# Side-chain swaps in a nanobody against a CRISPR-associated endoribonuclease

The target was a CRISPR-associated endoribonuclease from Bacteroidota.

Target sequence: MRFKVTFNINAGGKLLPFNYQYYISAWIYKVIGSADKDFADFLHNEGFRDGNKKFKLFNFSPLNFGKPRILKEKGLFEIYSTHLTLHLSFLLSDAAEVFIIGLFKYQEAYIGDSVNGLDLKVTQIERLPDIELSETMYYRTLSPVVLSYQYPGWTYASYLSPKDEKYTRLLYNHFMNKYLAVPNASPLPDSFPFRFKLTGTPRSKLATIKQGTPEQSKIRGYLFDFELTAPYEIHNLMLSCGAGEKNSVGFGWVEVYNHPDISAR

Starting nanobody, numbered sequentially along the chain: QVKLEESGGGLVQAGRSLRLSCAASEHMLNFIKIGWFRQAPGKERESVAVIKNGSGDTSYADSVKGRFTISRDNAKKTLYLQMNSLKPEDTAVYYCAAKSFPTLLRDSWGQGTQVTVSS

Predicted starting complex, target first:
Amino acid sequence: MRFKVTFNINAGGKLLPFNYQYYISAWIYKVIGSADKDFADFLHNEGFRDGNKKFKLFNFSPLNFGKPRILKEKGLFEIYSTHLTLHLSFLLSDAAEVFIIGLFKYQEAYIGDSVNGLDLKVTQIERLPDIELSETMYYRTLSPVVLSYQYPGWTYASYLSPKDEKYTRLLYNHFMNKYLAVPNASPLPDSFPFRFKLTGTPRSKLATIKQGTPEQSKIRGYLFDFELTAPYEIHNLMLSCGAGEKNSVGFGWVEVYNHPDISAR
Amino acid sequence: QVKLEESGGGLVQAGRSLRLSCAASEHMLNFIKIGWFRQAPGKERESVAVIKNGSGDTSYADSVKGRFTISRDNAKKTLYLQMNSLKPEDTAVYYCAAKSFPTLLRDSWGQGTQVTVSS
Repeated sequence: MRFKVTFNINAGGKLLPFNYQYYISAWIYKVIGSADKDFADFLHNEGFRDGNKKFKLFNFSPLNFGKPRILKEKGLFEIYSTHLTLHLSFLLSDAAEVFIIGLFKYQEAYIGDSVNGLDLKVTQIERLPDIELSETMYYRTLSPVVLSYQYPGWTYASYLSPKDEKYTRLLYNHFMNKYLAVPNASPLPDSFPFRFKLTGTPRSKLATIKQGTPEQSKIRGYLFDFELTAPYEIHNLMLSCGAGEKNSVGFGWVEVYNHPDISAR
Repeated sequence: QVKLEESGGGLVQAGRSLRLSCAASEHMLNFIKIGWFRQAPGKERESVAVIKNGSGDTSYADSVKGRFTISRDNAKKTLYLQMNSLKPEDTAVYYCAAKSFPTLLRDSWGQGTQVTVSS
């Protein structure tokens, strides 16, 4: 289930940290917790498992705040818009319903740190229409897709470019691991095509997670346009809970990109 | 589909102990919460003891606090209820139950195991 959330800025500050995604994630968990604390705690600390791999099975877009002033040296956006929007999605309808119930109880949102942030109020939530799926789909990433690989014994992960020869295989493996963590998932076909193809030049993005904490670290993701051939279940998985890793902190948000020239081919 | 199967019930003298087991078809951490419930003849089903996997918190009914202990073995996919200082009032069918989804699906329930505490 995919939603568009509309915010108004309450009276207050207009400065937003560049790495605001973590604060959106925290707000989502707070909304869920206002409806069902046990589920919010479960989702935050455990998640849906396949063996040792854990998945939250939700994702969100970048915050849309129009054209800001960029305060580069301070790491801040200065926001001029009075209306902001966010897209978010849950694979599981029950999780989506808990989020909606939570929004009915708690419409306030603070997105920021102790010094800088946006004091927001939710004014509207819309369910977005279902996406018509085919075996081959064309997509654009709106937030960086993260895929990591770590050799045994290393203290650092390698972050893969979508140009890497291993990317298609690691992307496939990541989708399979995520799908196997879905409760009561329908079986995939015994045999199916899986193909990943770049349709534009990828751009690297370095991001800081848990900024200002002892657990702060840097990760690398990529922005790109791509063609994906896969079963309906895999397209729906990606559109519902994101591509790659760290979807619950805003990475891997993709949208259908139906350019007229591509669709005619 | 979660499958739950209780065992370890039976007849026991008041003041004695009994340990119930619940075998699950899934890893214990795949549940939002898992616990023990009981239903005495002619009474409503009541919560006895629950583990909440996200927080790690445990809760007990007031009538069993200090006497009963809930625990789990994640590797064996097994939930336990250690029942000490049993009273005739503890006589009931004991059920294992687990919640895998936030609110909208039915909890998974075992078939129940009879515990009878004689005077």

All structures and binding outcomes described here were computed rather than measured.

## Trial 1

The first variant carried L29->R + N30->D + N53->T. In the binder's CDR1, L29 had rested against target R49 and N30 had grazed target F42 and R49, while N53 in CDR2 had grazed target E46. Of the two designs, the better predicted binder was the starting one, which remained the running best.

The new D30 and T53 made only marginal contacts. Binder R29 still lay against target R49, so repulsion between the two positive charges may have contributed in this pose.

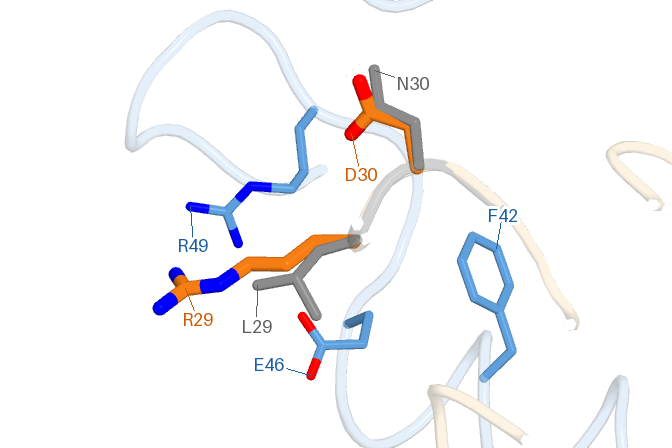
L29->R + N30->D near target F42, E46 and R49, with old side chains in gray, new ones in orange and target residues in blue. Dashes in these pictures mark polar contacts in a single prediction; the text follows the consensus of the predictions, so the two can differ.

## Trial 2

L29->R + P102->V replaced the leucine beside target R49 and a CDR3 proline that had nestled against target F39, D94 and V98. Computationally, this variant bound far less favorably than the running best.

It could not be placed reliably on the target, so its contacts were unknown. Altering contact points in two loops at once may have left too little to hold the original pose.

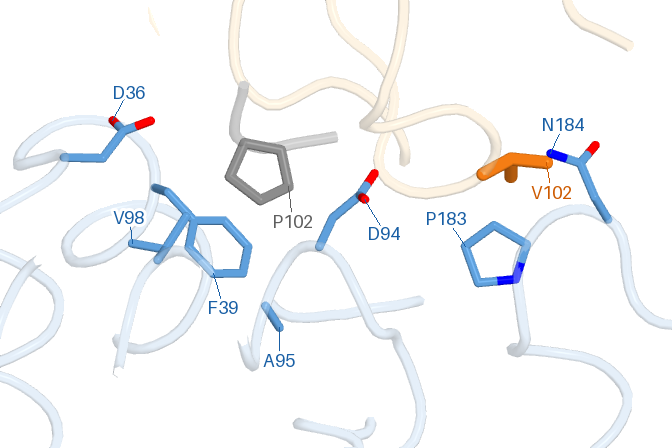
P102->V, with the variant laid onto the earlier pose, near target F39, D94, V98 and P183.

## Trial 3

I32->L + T103->S changed a CDR1 isoleucine that had leaned on target D38, F39 and F42, and a CDR3 threonine that had brushed target V98. With these swaps, the predicted association seemed to deteriorate.

Binder L32 met the same target residues, and S103 lightly touched target D94. These similar contacts did not explain the decline.

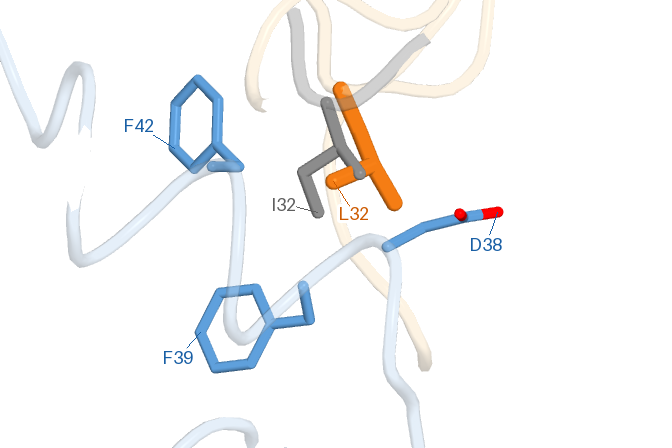
I32->L beside target D38, F39 and F42.

## Trial 4

The next swaps were L29->W + N53->Y + G54->N. Binder L29 had contacted target R49, N53 had skimmed target E46, and G54 in CDR2 had made a backbone hydrogen bond to target N45. The prediction suggested that the swaps might render the binder far less potent at binding than the running best.

No dependable pose emerged. All three side chains grew, and glycine's backbone freedom was lost, so crowding or loop strain was plausible, although no single swap could be blamed.

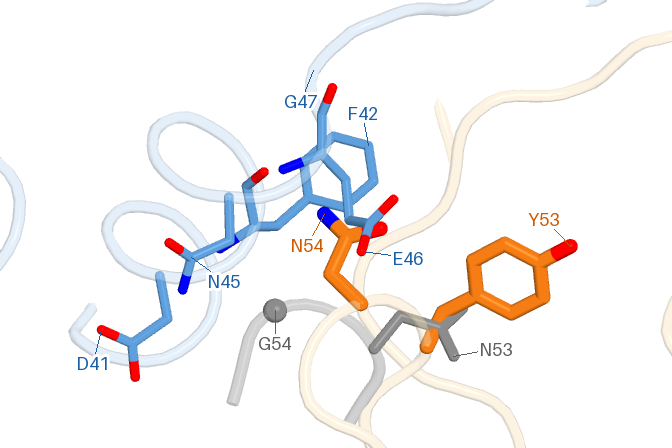
G54->N + N53->Y, with the variant laid onto the earlier pose, near target F42, N45 and E46.

## Trial 5

L29->R + I32->L altered the CDR1 residues that had met target R49 and the target patch of D38, F39 and F42, respectively. Between this variant and the running best, the prediction preferred the running best.

Binder L32 stayed on the patch, while R29 only grazed target R49, L180 and A181. In CDR3, F101, L104 and L105 gained contacts with target F42, F39 and E97, respectively, but the bond from binder G54 to target N45 disappeared. The added packing apparently did not offset the losses.

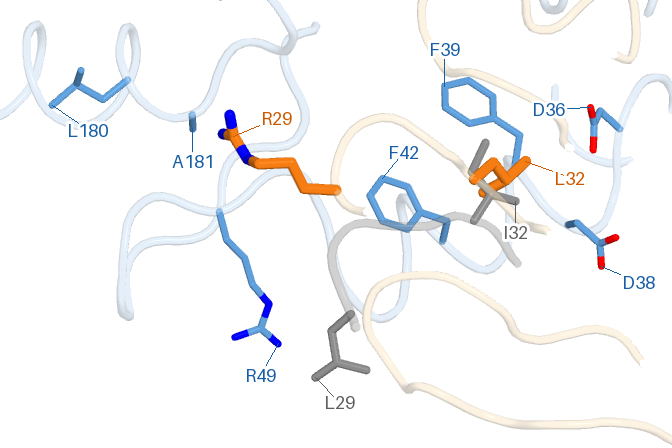
I32->L + L29->R with target D38, F39, F42, R49, L180 and A181.

## Trial 6

L29->F + N30->D + I34->V fell entirely within CDR1. L29 had lain against target R49, N30 had been at the edge of the interface, and I34 had made no lasting contact. In the computation, the variant bound unfavorably compared with the running best.

Binder F29 kept the contact with target R49, D30 stayed peripheral, and V34 still lacked a steady partner. The contacts offered no clear cause.

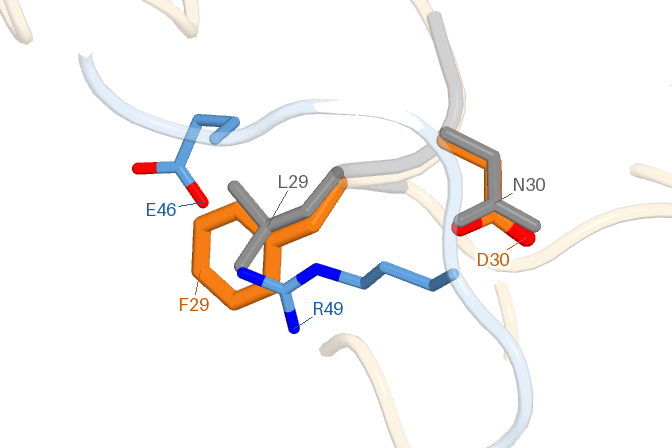
L29->F + N30->D near target E46 and R49.

## Trial 7

N30->L + G54->I + L105->V changed one residue in each CDR. N30 had brushed target F42 and R49, G54 had hydrogen-bonded to target N45, and L105 had lacked any steady contact. The modelled association seemed to deteriorate sharply.

The variant's placement was uncertain. As in trial 4, a large loss accompanied the replacement of binder G54, hinting that this site needed a small, flexible residue, though neither trial isolated it.

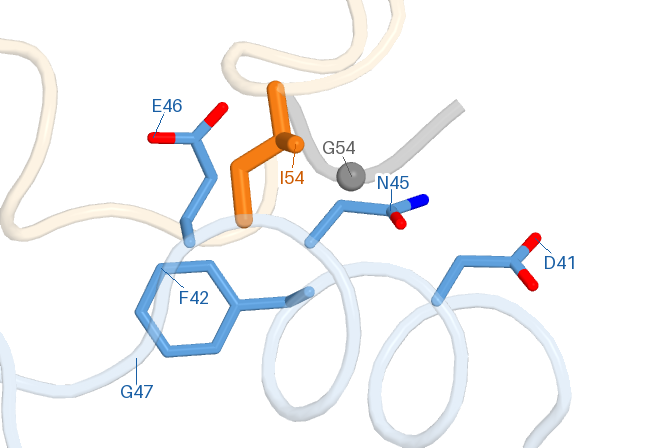
G54->I, with the variant laid onto the earlier pose, near target F42, N45 and E46.

## Trial 8

I32->L was tested alone, at the position facing target D38, F39 and F42. The swap appeared to leave the binder far less potent in predicted binding than the running best, which was still the starting design.

Leucine touched the same residues, so the contacts did not account for the loss. Moving the side chain's branch one carbon outward may have fitted poorly while the original CDR3 was in place.

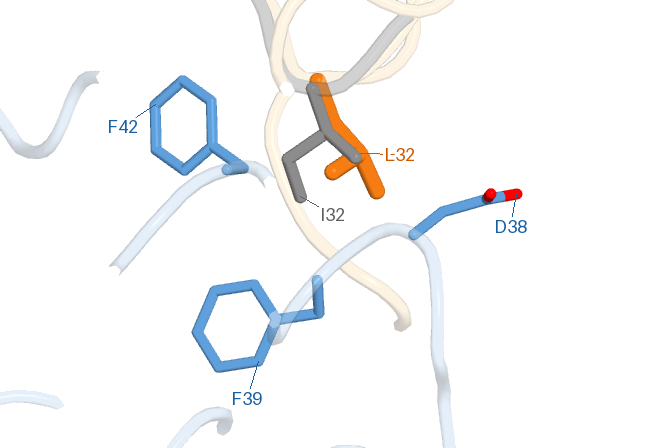
I32->L against target D38, F39 and F42.

## Trial 9

I32->L + P102->V + T103->S combined earlier swaps. Binder I32 had sat on target D38, F39 and F42, P102 had pressed against target F39, D94 and V98, and T103 had skimmed target V98. Of the two designs, the better predicted binder was the variant, which became the running best with all three swaps.

The pose shifted. Binder L32 kept its partners, V102 only grazed target D94, P183 and N184, and S103 brushed target D94. Binder F101 gained packing against target F42, as did L104 against target F39 and V98. Meanwhile, binder L29 left target R49, and G54 lost its bond to target N45.

Only P102->V separated this variant from that of trial 3, so it helped in this background, despite the outcome of trial 2. Removing the rigid proline may have let CDR3 settle with L104 on the hydrophobic surface that the proline had covered.

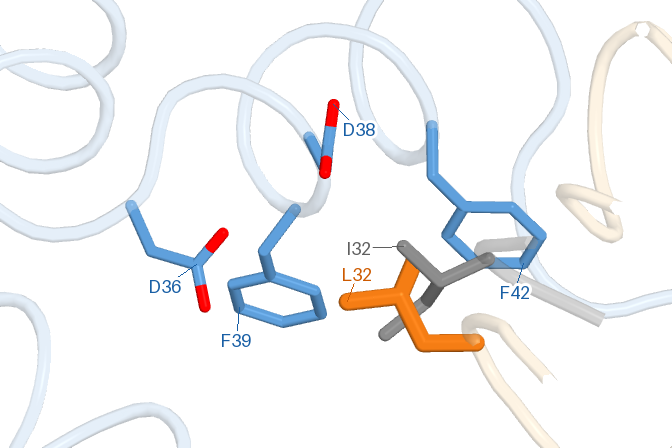
I32->L with target D36, D38, F39 and F42.

## Trial 10

F101->P + S103->D was made in CDR3 of the new running best. F101 had been lodged against target F39, F42, F48 and P183, and S103 had lightly touched target D94. Computationally, the variant bound much less favorably than the running best.

Binder P101 reached the target phenylalanines but not P183, which binder V102 now contacted. Binder D103 made a backbone hydrogen bond to target D94 but brought a like charge near it. Binder L29 and G54 regained their original contacts, whereas K99 lost a salt bridge to target D36 and L105 left target E97. Loss of the aromatic ring and repulsion between the acids were both plausible causes.

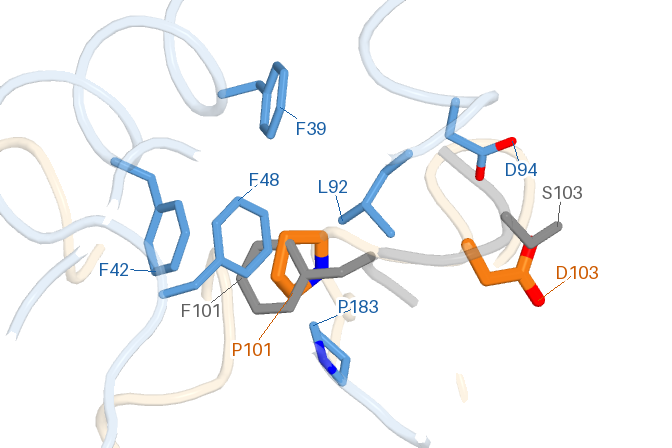
F101->P + S103->D among target F39, F42, F48, D94 and P183.

## Trial 11

The swaps here were E26->S + N30->T + F101->I. In CDR1, E26 had grazed target N184 and N30 had hydrogen-bonded to it, while F101 had spanned the target's phenylalanine cluster and P183. With these changes, the predicted association seemed to weaken greatly.

Binder S26 and T30 made no steady contacts. I101 retained target F42 and F48 but lost F39 and P183, although binder V102 picked up the latter. Isoleucine probably covered the cluster less fully than an aromatic ring, but the lost hydrogen bond could also have mattered.

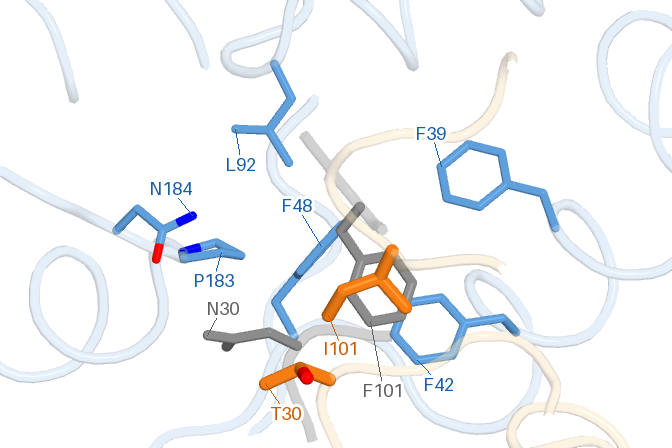
F101->I + N30->T near target F39, F42, F48, P183 and N184.

## Trial 12

N53->T + D107->T replaced a CDR2 asparagine that now rested on target F42 and a CDR3 aspartate with no steady target contact. The prediction suggested that the pair might make the binder more potent at binding, and both swaps entered the running best.

Neither threonine touched the target consistently. Binder L105 gained a backbone hydrogen bond to target D94, and K52 no longer packed against target D38. The benefit may have been indirect, through loop adjustment or less negative charge facing an acidic site, and could not be assigned to either swap.

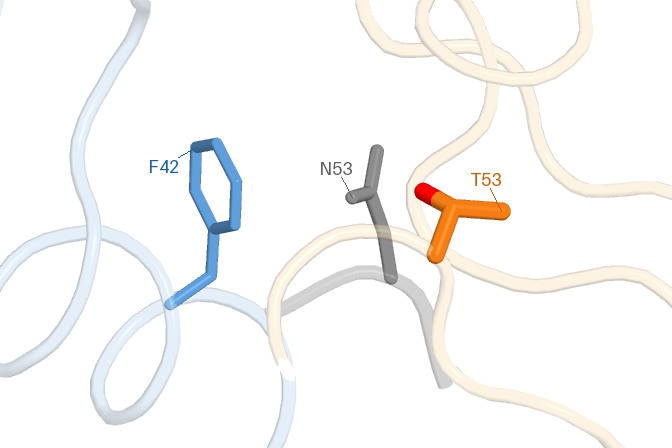
N53->T near target F42.

## Trial 13

N30->D + L32->I + S103->T introduced an acid and restored two starting residues. Binder N30 had bonded to target N184, L32 had contacted target D38, F39 and F42, and S103 had brushed target D94. Of the two designs, the running best was by far the better predicted binder.

The variant yielded no trustworthy pose. This was consistent with binder positions 32, 102 and 103 working as a set, although D30 could have contributed.

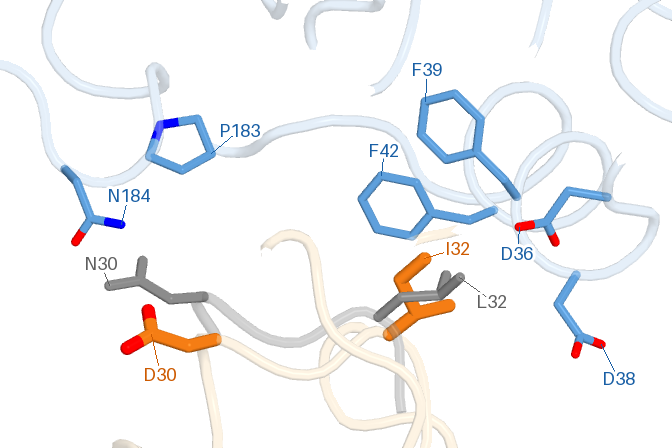
L32->I + N30->D with target D38, F39, F42, P183 and N184.

## Trial 14

N30->D alone replaced the amide that had hydrogen-bonded to target N184. Computationally, the variant bound comparably to the running best, and the swap was not kept.

Binder D30 lay against target P183 without that hydrogen bond. The bond therefore seemed dispensable, which pointed toward the two reversions in trial 13 and, less directly, toward F101->I in trial 11.

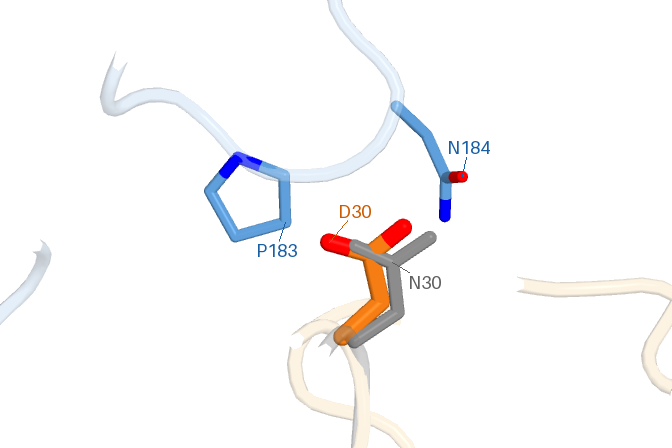
N30->D beside target P183 and N184.

## Trial 15

L29->R changed a CDR1 leucine that by now had no steady contact with the target. With this swap, the predicted association seemed to improve, and the variant became the running best.

Binder R29 hydrogen-bonded to the backbone of target R49 and L180. In trial 1, the same arginine had lain close to the charge of target R49, and in trial 5 it had only grazed this region. The shifted pose probably let its long side chain reach backbone carbonyls, with no leucine contact left to sacrifice.

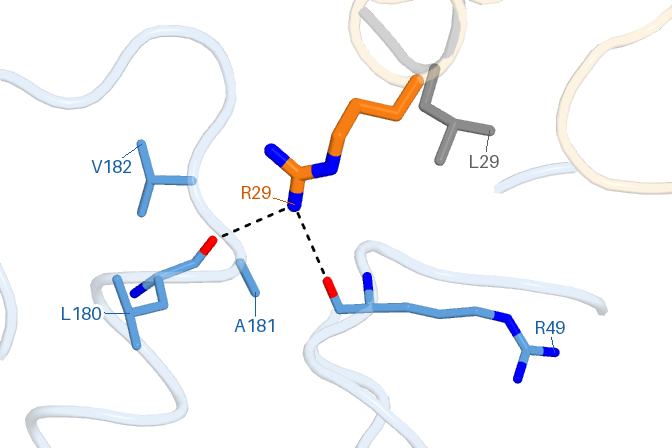
L29->R with target R49, L180, A181 and V182.

## The final design and what the target favored

The best design overall carried L29->R + I32->L + N53->T + P102->V + T103->S + D107->T. It was predicted to bind far better than the starting nanobody, with a confidently modelled interface.

Final sequence: QVKLEESGGGLVQAGRSLRLSCAASEHMRNFLKIGWFRQAPGKERESVAVIKTGSGDTSYADSVKGRFTISRDNAKKTLYLQMNSLKPEDTAVYYCAAKSFVSLLRTSWGQGTQVTVSS

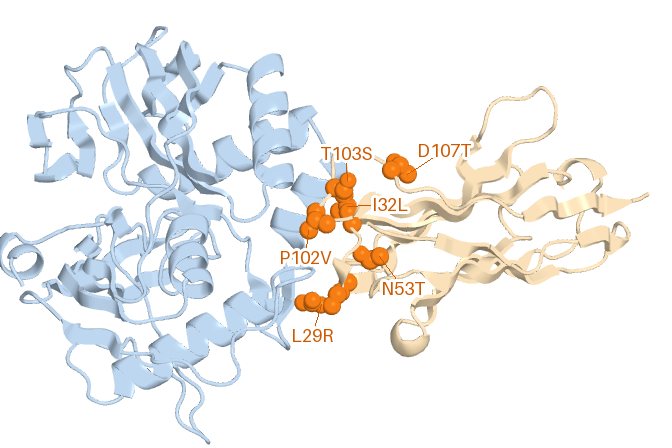
The final complex, with the target in pale blue, the binder in pale orange and side chains that differ from the start as orange spheres.

The predictions favored a hydrophobic core with polar contacts around it. In the core, the binder's aromatic F101 covered target F39, F42, F48 and P183. Binder leucines surrounded it, with L32 on target D38, F39 and F42, L104 on target F39, D94 and V98, and L105 on target E97 and I101. L104 also made a backbone hydrogen bond to target D94. At the rim, the binder's positive K33 and K52 formed salt bridges with target D38, and R29 bonded to the target backbone. Binder E26 and N30 hydrogen-bonded to target N184, although position 30 tolerated aspartate.

The predictions disfavored variants that removed the ring at binder position 101, put an acid at 103 beside target D94, or enlarged binder G54 in the starting design, though each of these came with other swaps. They also disfavored splitting up binder L32, V102 and S103, which improved predicted binding only when all were present. Arginine at binder position 29 was favored only once it could hydrogen-bond to the target backbone.